The target is a zinc finger DksA/TraR C4-type domain-containing protein from Pseudomonadota, a family whose best-known member, DksA, acts on RNA polymerase. The sequence used here may be one domain of it.

Target sequence: MDEIDTSKFRERLETELEELTTLSEDASENRAPVELDQQSVGRLSRMDAMQVQQMAQAVERRRRDRIQKIRRALARIDDGDYGYCHDCDEPIAPGRLEIDPAAHLCVNCA

The binder is a minibinder of 79 residues, built mainly from three helices. It is the first parent sequence.

Starting binder sequence: SEDEKERREGAQMIRDIAENFVEKFRERGVSEEDVQELASLFKKLIAAQLSEESGSMLKVDKLKKQVIEKIESLFAKAQ

Predicted structure:
């Protein structure tokens, strides 16, 4: 197996990282607790507002985890460890890296 | 894996929330067309939440916004 071409994976990772951490107002909304306009929605119950908040928090938690995973993958590219399973050191299948360039475990260790 | 577990737990939470809002809007007399539109948005959000593809998080963000906007719209109609 020849060397993995990390340059395309680095570009994909950096692009996704930029999009997830963008400086736009949308990124601020995605990280903050959902704030429903109580006057506009009228009789929205506290339980309804809490459920929307729970959904937003789950999405934000996944965003934070994704950002961390991307940063670790970029560090592995810098260190020369990219493309090998962190737990067993076997090569990660190329198709798995094409689906997710931030993958750090082979399918058996995932 | 920890990532797969997180995706599944989030998807199950979103599924539970979807069932509650869909039922609530039906009980309030919201049209079946509007209820199905909301259910469709939730279904797409759940699928994106479960996906491990690199672009799925951006889809999750977009669909979350659409779900929230639809919920707000339906509450305004149900007044």
């Amino acid at each position: 197996m020849d060397e993995i071409d990390t340059s395309k994976f680095r570009e994909r990772l950096e692009t996704e990282l930029e999009e997830l951490t963008t400086l736009s107002e949308d990124a601020s909304e995605n990280r903050a607790p959902v704030e429903l306009d109580q006057q506009s929605v009228g009789r929205l119950s506290r339980m309804d507002a809490m459920q929307v908040q729970q959904m937003a928090q789950a999405v934000e938690r996944r965003r934070r985890d994704r950002i961390q995973k991307i940063r670790r993958a970029l560090a592995r590219i810098d260190d020369g460890d990219y493309g090998y399973c962190h737990d067993c050191d076997e090569p990660i299948a190329p198709g798995r890296l094409e689906i997710d360039p931030a993958a750090h475990l082979c399918v058996n260790c995932a | 894996s920890e990532d797969e577990k997180e995706r599944r737990e989030g998807a199950q939470m979103i599924r539970d929330i979807a069932e509650n809002f869909v039922e609530k809007f039906r009980e309030r007399g919201v049209s079946e067309e509007d209820v199905q539109e909301l259910a469709s948005l939730f279904k797409k959000l759940i699928a994106a939440q479960l996906s491990e593809e690199s672009g799925s998080m951006l889809k999750v963000d977009k669909l979350k916004k659409q779900v929230i906007e639809k919920i707000e719209s339906l509450f305004a109609k149900a007044q």

The site on the target is mostly helical. Leu20, Leu23, Val52, Met55, Ala56, Ala58 and Val59 give it a nonpolar strip. Around that strip lie many charges: Arg61, Arg62, Arg63, Lys69 and Arg96 are positive, while Glu19, Asp48 and Asp65 are negative. Every structure and every outcome below comes from computation, and nothing has been measured at the bench.

## Ile17 and Lys64

In the parent sequence, binder Ile17 on helix 1 rests against target Gln51 and Met55, and binder Lys64 on helix 3 lies along Ala56 and Val59. A mutant carries two changes, isoleucine 17 to lysine and lysine 64 to aspartate. Does it weaken or strengthen the predicted association with the target?

It weakens it, by a large predicted margin, and the parent sequence stays. The model finds no binding arrangement it can trust, so there are no new contacts to read. Both changes place a charge against nonpolar target side chains, which probably costs binding, but the pair does not show which one matters more.

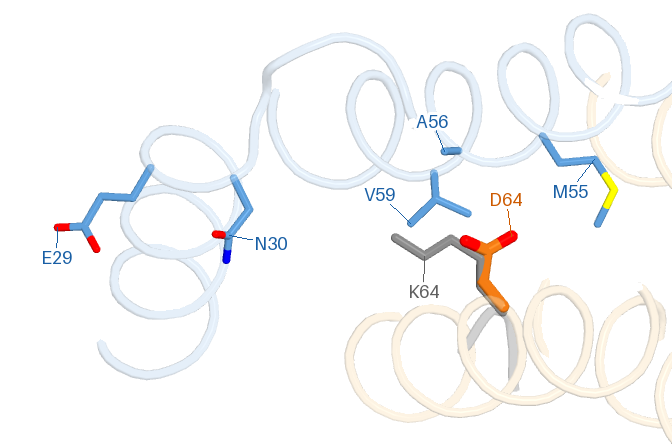
Close-up of lysine 64 to aspartate near target residues Met55, Ala56 and Val59, with the old side chain gray, the new one orange and the target blue. These views use one predicted model apiece and draw its polar contacts as dashes; the text counts only contacts that most of the models share.

## Val60 and Gln79

Binder Val60 on helix 3 sits against target Val59. Gln79, at the chain's end, only grazes Val41, Gly42 and Arg43. Would valine 60 to phenylalanine with glutamine 79 to serine likely compromise the binder's hold on the target?

Yes, the hold is predicted to suffer, and the parent sequence is kept. Phe60 still meets Val59, and Ser79 grazes only Arg43. Elsewhere, binder Asp3 trades its salt bridge with Lys69 for one with Arg62, Asn20 hydrogen-bonds to Asp48, and Leu45 settles on Met55. However, Glu52 loses its salt bridge with Arg96, and the backbone of Ala48 loses its hydrogen bond to Arg62. The bulk of phenylalanine may disturb the fit, though neither change is tested alone.

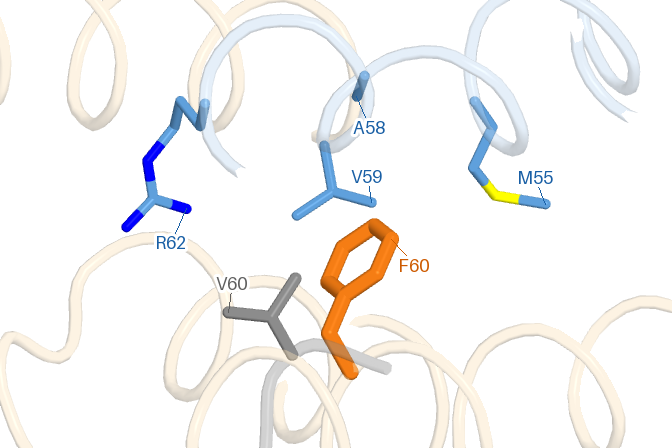
Close-up of valine 60 to phenylalanine, with target residues Met55, Ala58, Val59 and Arg62.

## Phe21 and Leu45

Binder Phe21 on helix 1 lies over target Asp48 and Val52, while Leu45 on helix 2 makes slight contact with Met55. Would a mutant with phenylalanine 21 to tyrosine and leucine 45 to methionine bind the target less well than the parent sequence?

Yes, far less well by prediction, so the parent sequence stands. No reliable arrangement emerges for the mutant, and its contacts cannot be compared. Both changes are mild on paper, since tyrosine keeps the aromatic ring and methionine stays nonpolar. The old contacts do not explain so large a loss.

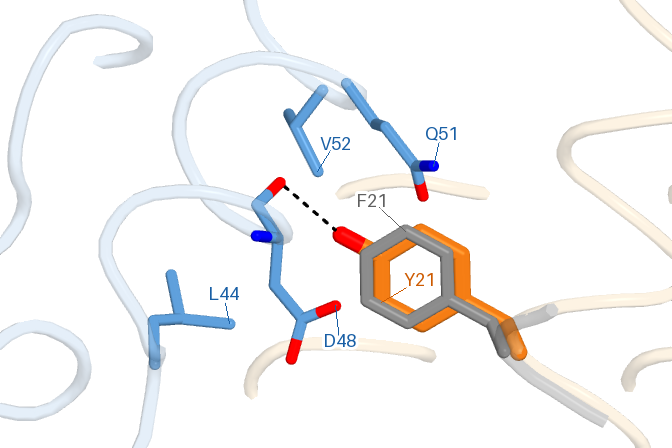
Close-up of phenylalanine 21 to tyrosine, with target residues Leu44, Asp48, Gln51 and Val52.

## Ser1 and Ile17

Binder Ser1 touches target Ala110 only lightly, and Ile17 again rests on Gln51 and Met55. Sort serine 1 to methionine with isoleucine 17 to leucine into one of three bins: stronger binder, weaker binder, or no change.

Weaker binder, and predicted to be weaker by a wide margin; the parent sequence is unchanged. Again the model offers no dependable pose. Leucine is as nonpolar as isoleucine and differs only in shape, so polarity cannot be the reason at position 17. The contacts leave this result unexplained.

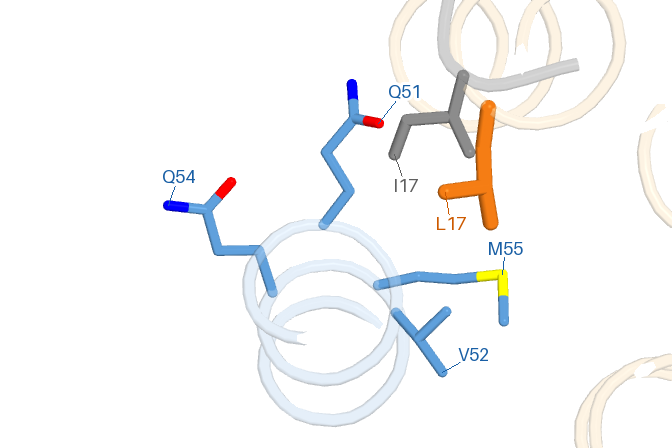
Close-up of isoleucine 17 to leucine, with target residues Gln51, Val52, Gln54 and Met55.

## Gln49 and Ser56

Two binder residues hydrogen-bond to target Arg62 here: Gln49, at the end of helix 2, through its backbone, and Ser56, at the start of helix 3. Does changing both, glutamine 49 to alanine and serine 56 to alanine, strengthen how the binder holds onto the target?

No, the predicted binding stays roughly where it was, and the parent sequence is kept. Ala49 still makes its backbone hydrogen bond, while Ala56 has no lasting contact. Glu6 loses its salt bridge with Arg61, Ala48 its backbone bond to Arg62, and Met57 moves from Val59 to Arg66. The bond at position 49 belongs to the backbone, which probably explains why trimming that side chain costs little.

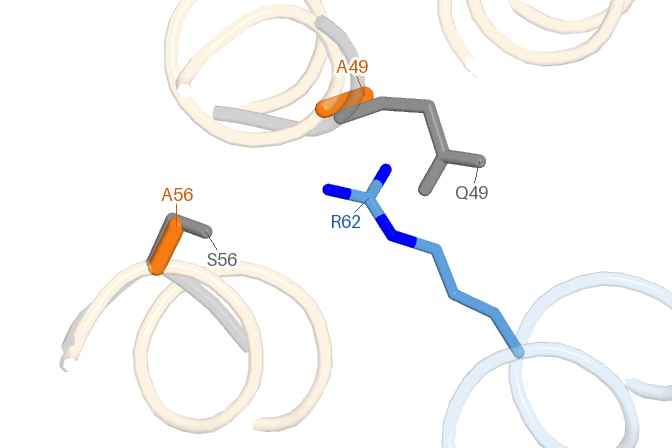
Close-up of glutamine 49 to alanine and serine 56 to alanine, with target residue Arg62.

## Glu6 and Ile68

Binder Glu6 on helix 1 forms a salt bridge with target Arg61 but lies close to Asp65, which has the same charge. Ile68 on helix 3 touches Leu36, Val52 and Met55. Does the mutant with glutamate 6 to arginine and isoleucine 68 to valine weaken or strengthen the predicted association?

It does neither, and the parent sequence remains. Arg6 now pairs with Asp65, and Val68 meets Val34 instead. Lys64 gains contact with Met55, while Asp61 loses its salt bridge with Arg63. With opposite charges on both sides of position 6, one salt bridge may simply stand in for the other.

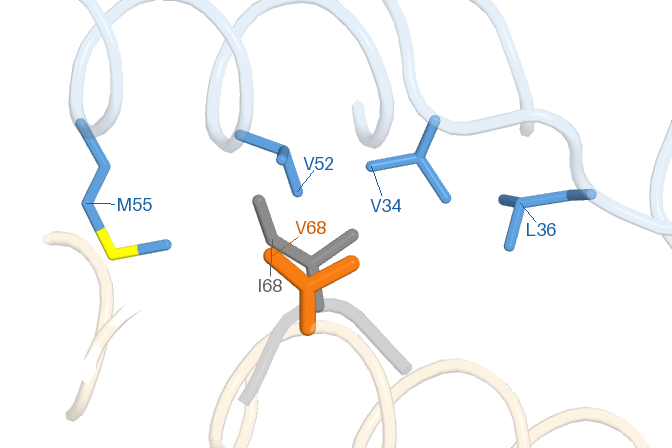
Close-up of isoleucine 68 to valine, with target residues Val34, Leu36, Val52 and Met55.

## Asn20 and Leu58

Binder Asn20 on helix 1 lies against target Gln51, and Leu58 on helix 3 against Glu19. Would asparagine 20 to phenylalanine with leucine 58 to phenylalanine likely compromise the hold of the binder?

Yes, severely, according to the prediction, and the parent sequence is retained. The mutant yields no believable pose, so its contacts are unknown. Each change puts a bulky ring where a smaller side chain sat, and one or both may not fit.

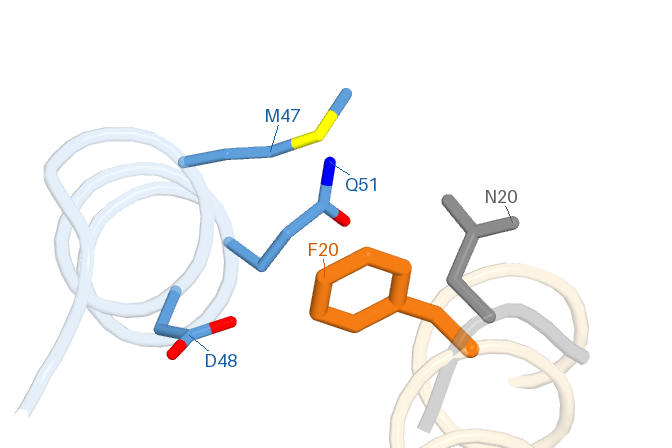
Close-up of asparagine 20 to phenylalanine, with target residues Met47, Asp48 and Gln51.

## Lys24 and Val67

Binder Lys24 on helix 1 forms a salt bridge with target Asp48, and Val67 on helix 3 rests on Met55. Would a mutant with lysine 24 to valine and valine 67 to threonine bind less well than the parent sequence?

Yes, less well by prediction, so the parent sequence holds its place. Val24 only brushes Asp48, the salt bridge is gone, and Thr67 keeps slight contact with Met55. Met13 reaches Ala58, Asn20 hydrogen-bonds to Asp48, and Ser54 meets Pro101, yet these gains do not make up the difference. Threonine is more polar than valine and may suit Met55 less well, though the share of each change is unknown.

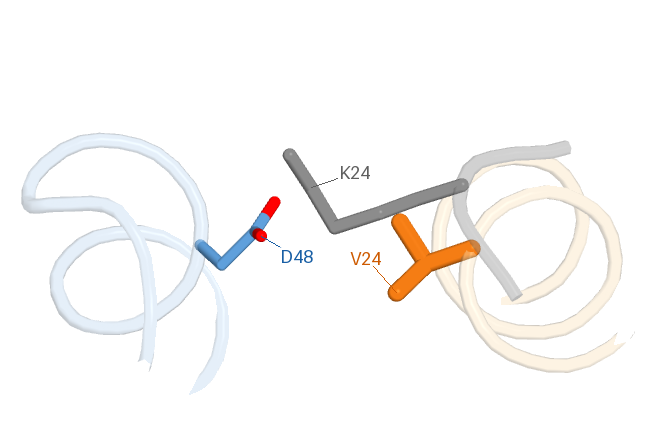
Close-up of lysine 24 to valine, with target residue Asp48.

## Gln49 and Ile68

Binder Gln49 hydrogen-bonds to target Arg62 through its backbone, and Ile68 touches Leu36, Val52 and Met55. Sort glutamine 49 to methionine with isoleucine 68 to valine into one of three bins: stronger binder, weaker binder, or no change.

Stronger binder, by prediction, and this mutant becomes the new parent sequence. Met49 keeps the backbone bond and also lays its side chain on Arg62. Val68 has only light contact with Val52 and Met55, while Lys64 now reaches Met55. Methionine's nonpolar side chain may rest well along the carbon chain of Arg62. Valine 68 brought no gain when paired with arginine 6, but methionine 49 has not been tested alone.

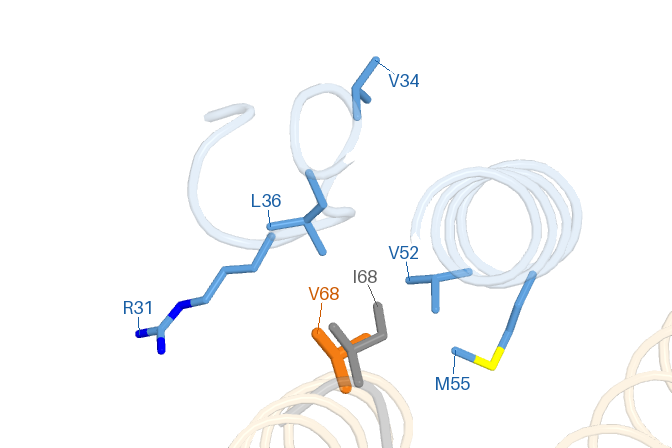
Close-up of isoleucine 68 to valine, with target residues Arg31, Val34, Leu36, Val52 and Met55.

## Lys24 and Gln79

The parent sequence now carries Met49 and Val68. Its Lys24 keeps the salt bridge with target Asp48, and its Gln79 touches Ser40. Does lysine 24 to leucine with glutamine 79 to alanine strengthen how the binder holds onto the target?

No, binding is predicted to stay about where it was, and the parent sequence is unchanged. Leu24 just grazes Asp48, and Ala79 has no lasting contact. Leu58 loses Leu23, while Asn20 gains a hydrogen bond to Gln51. That new bond may offset part of the lost salt bridge, which looks dispensable here.

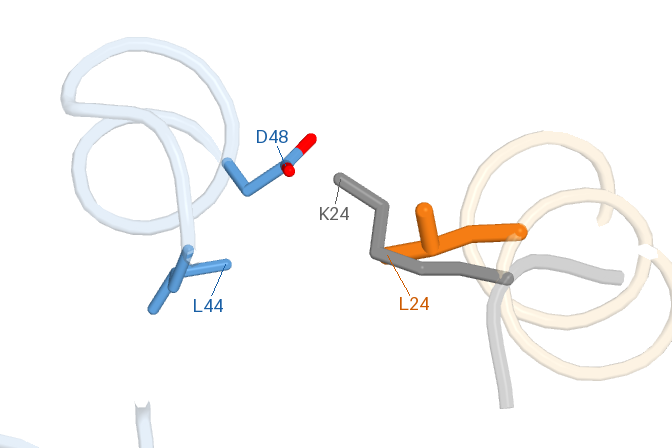
Close-up of lysine 24 to leucine, with target residues Leu44 and Asp48.

## Arg7 and Ser56

Binder Arg7 on helix 1 lies against target Arg62, and Ser56 hydrogen-bonds to that same arginine. Does the mutant with arginine 7 to glutamine and serine 56 to lysine weaken or strengthen the predicted association?

It weakens it, and the parent sequence stays. Gln7 still touches Arg62, but Lys56 finds no lasting partner. Asp3 loses its salt bridge with Lys69, Ser1 loses Ala110 and Met57 loses Leu20, despite new contacts from Leu45 to Met55, Met49 to Val59 and Glu53 to Ile99. Alanine at position 56 also gave up the serine's bond without a predicted penalty, so the likelier problem is lysine's positive charge near Arg62. The change at position 7 may still contribute.

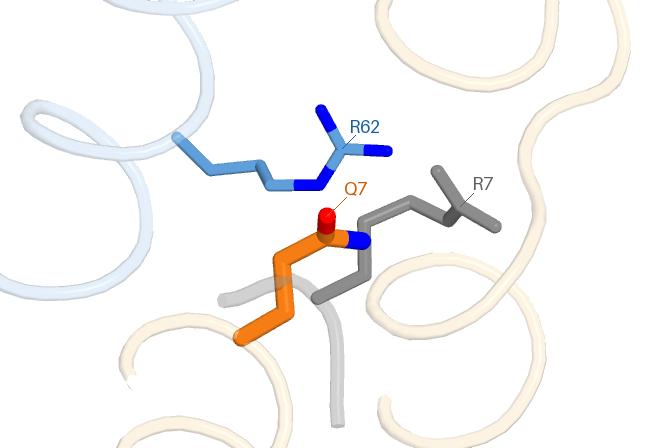
Close-up of arginine 7 to glutamine, with target residue Arg62.

## Met49 and Gln79

Binder Met49 holds target Arg62 with both its backbone and its side chain, and Gln79 touches Ser40. Would methionine 49 to phenylalanine with glutamine 79 to leucine likely compromise the hold?

Unlikely; the hold is predicted to stay the same, and the parent sequence is kept. Phe49 retains the backbone bond and spreads over Ala58, Val59 and Arg62. Leu79 shifts to Arg43, Glu53 gains Ile99, and Asp3 comes near Asp65, a like charge. Both residues at position 49 are large and nonpolar, so they may do much the same job.

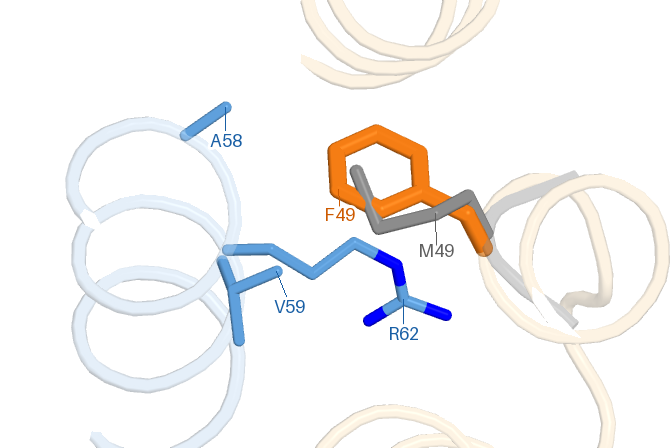
Close-up of methionine 49 to phenylalanine, with target residues Ala58, Val59 and Arg62.

## Arg7 and Met49

Binder Arg7 and Met49 both lie against target Arg62. Would a mutant with arginine 7 to glutamate and methionine 49 to phenylalanine bind less well than the parent sequence?

No, about as well by prediction, so the parent sequence remains. Glu7 makes no lasting contact, while Phe49 touches Ala58 and Arg62 and keeps its backbone bond. Ser54 gains a hydrogen bond to Arg12, but Ser1 loses Ala110, and the salt bridges from Asp3 to Lys69 and Glu52 to Arg96 disappear. Arg7 faces a residue of its own charge, so losing that contact may cost little.

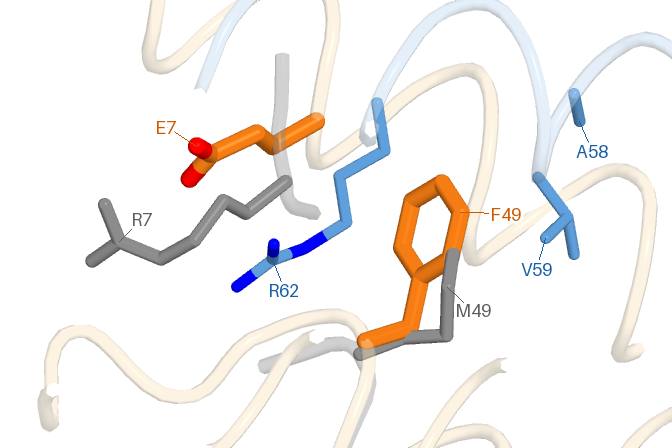
Close-up of methionine 49 to phenylalanine and arginine 7 to glutamate, with target residues Ala58, Val59 and Arg62.

## Ser1 and Leu45

Binder Ser1 touches target Ala110, and Leu45 has slight contact with Met55. Sort serine 1 to aspartate with leucine 45 to glutamine into one of three bins: stronger binder, weaker binder, or no change.

No change is predicted, and the parent sequence carries on. Asp1 touches Leu105 as well as Ala110, and Gln45 grazes Met55 and Val59. Asn20 meets Gln51, Ser54 hydrogen-bonds to Arg12, and Leu58 reaches Leu20. Both original side chains make modest contacts, so there may be little to lose at either place.

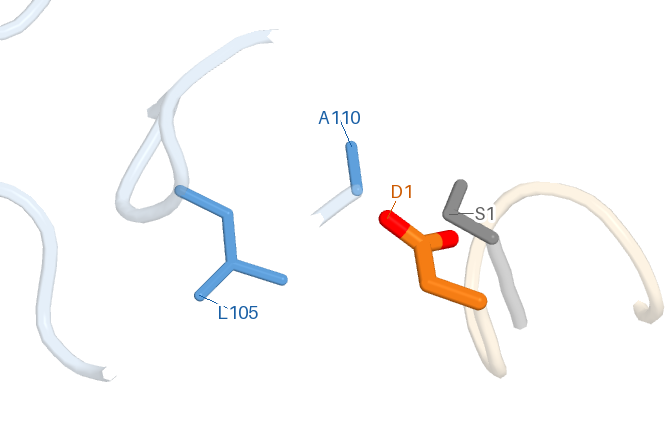
Close-up of serine 1 to aspartate, with target residues Leu105 and Ala110.

## Phe21 and Phe75

Binder Phe21 covers target Asp48, Gln51 and Val52, and Phe75, late in helix 3, also touches Asp48. Does phenylalanine 21 to histidine with phenylalanine 75 to arginine strengthen how the binder holds on?

No, predicted binding stays roughly level, and the parent sequence is kept. His21 touches only Gln51, Arg75 hydrogen-bonds to Ser45, and Glu53 gains Ile99. The new hydrogen bond may repay some of the lost aromatic contact. Since histidine is tolerated here, added polarity alone is a poor explanation for the earlier failure with tyrosine 21.

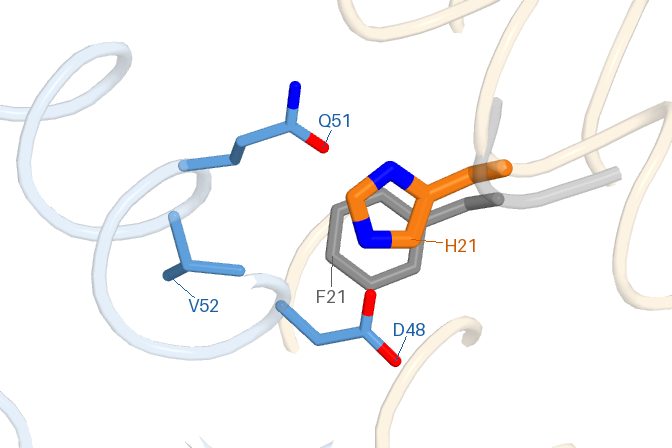
Close-up of phenylalanine 21 to histidine, with target residues Asp48, Gln51 and Val52.

## Ser56 and Ile71

Binder Ser56 hydrogen-bonds to target Arg62, and Ile71 on helix 3 lightly touches Val52. Does the mutant with serine 56 to aspartate and isoleucine 71 to asparagine weaken or strengthen the predicted association?

It weakens it greatly, and the parent sequence stays. No credible pose results, so the new contacts are unknown. A negative charge near Arg62 might look attractive, so charge does not account for the loss. Asparagine is a poor match for nonpolar Val52 and may contribute, but contact there was slight to begin with.

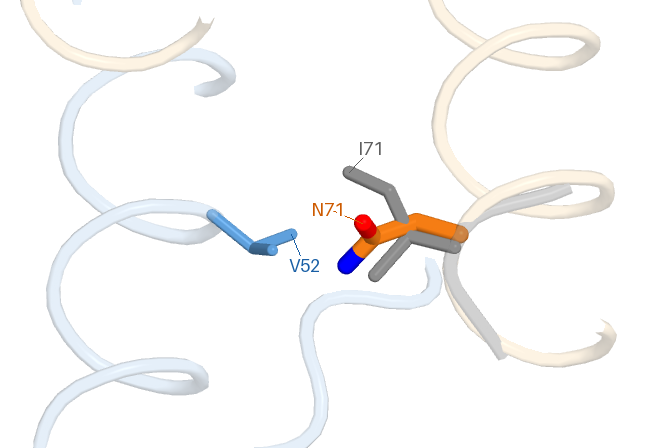
Close-up of isoleucine 71 to asparagine near target residue Val52, with the mutant laid onto the earlier design's pose.

## Ile14 and Asp61

Binder Ile14 on helix 1 rests on target Met55, and Asp61 on helix 3 forms a salt bridge with Arg63. Would isoleucine 14 to glutamine with aspartate 61 to phenylalanine likely compromise the hold?

Yes, the hold is predicted to loosen, and the parent sequence is retained. Gln14 still touches Met55, and Phe61 covers Leu23, Val59 and Arg63 but gives up the salt bridge. Asn20 gains Gln51, Phe42 gains Met55, and Glu52 moves away from like-charged Asp100. Glutamine is more polar than isoleucine and may suit Met55 less well, though the two changes are not separated.

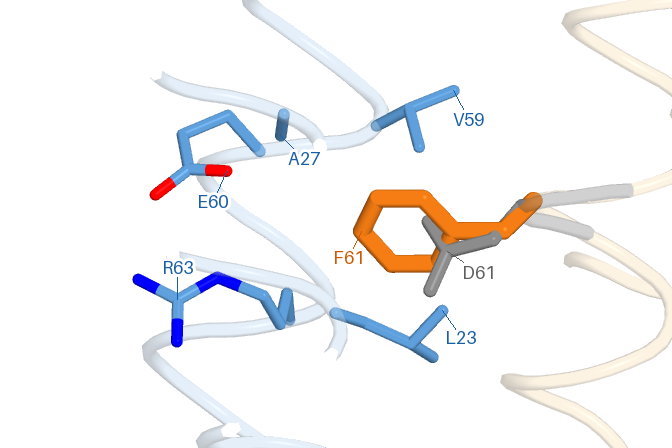
Close-up of aspartate 61 to phenylalanine, with target residues Leu23, Ala27, Val59, Glu60 and Arg63.

## Arg28 and Lys64

Binder Arg28, near the end of helix 1, makes slight contact with target Leu44, and Lys64 lies on Met55 and Val59. Would a mutant with arginine 28 to leucine and lysine 64 to histidine bind less well than the parent sequence?

No, it is predicted to bind better, and it replaces the parent sequence. Leu28 has no lasting target contact, while His64 covers Met55, Ala56 and Val59. Asn20 also meets Gln51, and Phe75 reaches Arg43. Histidine's aromatic ring may suit this nonpolar patch better than lysine's charged chain, but leucine 28 could share the credit.

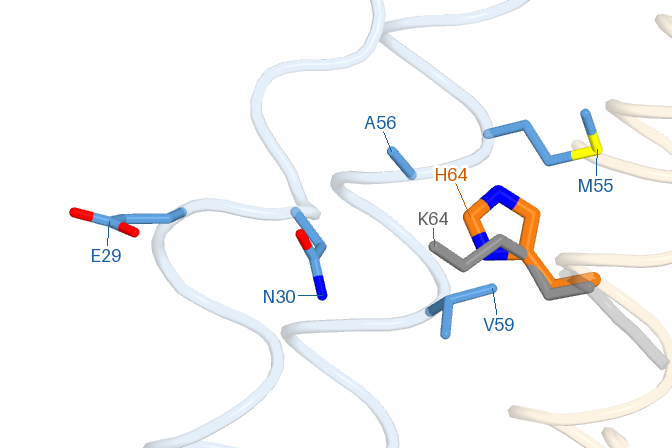
Close-up of lysine 64 to histidine, with target residues Glu29, Asn30, Met55, Ala56 and Val59.

## The best design and what this target wants

The best design overall is this last mutant. It differs from the starting binder by glutamine 49 to methionine, isoleucine 68 to valine, arginine 28 to leucine and lysine 64 to histidine, and it is predicted to bind far more strongly.

Best binder sequence: SEDEKERREGAQMIRDIAENFVEKFRELGVSEEDVQELASLFKKLIAAMLSEESGSMLKVDKLHKQVVEKIESLFAKAQ

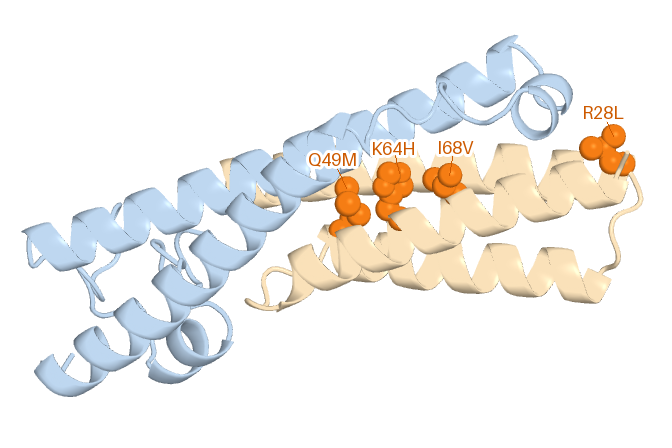
The whole final complex, with the target pale blue, the binder pale orange and the side chains that differ from the start shown as orange spheres.

The predictions favor a binder that covers the target's nonpolar strip and satisfies the charges around it. Ile14, Ile17 and Val67 meet Met55, and Val60 meets Val59. These positions seem to call for compact nonpolar side chains: polar, charged or bulkier replacements all came out worse, though always alongside a second change. Position 17 looks especially sensitive, since even leucine appeared in a failed pair. Position 64 favors histidine over lysine, and an acid there is best avoided.

Target Arg62 is the other anchor. The predictions favor a large nonpolar residue at position 49, methionine or phenylalanine, above a backbone hydrogen bond that also survives with alanine. At position 56, serine or alanine is acceptable, while lysine is a risk beside that arginine.

Salt bridges such as Asp3 to Lys69, Glu52 to Arg96 and Asp61 to Arg63 complete the interface, but single ones look replaceable: arginine at position 6 and leucine at position 24 were each tolerated. Phenylalanine at position 20 or 58 is best avoided, as one or both may be too bulky. Position 21 stays unsettled, with histidine tolerated and tyrosine not, each in a different pair.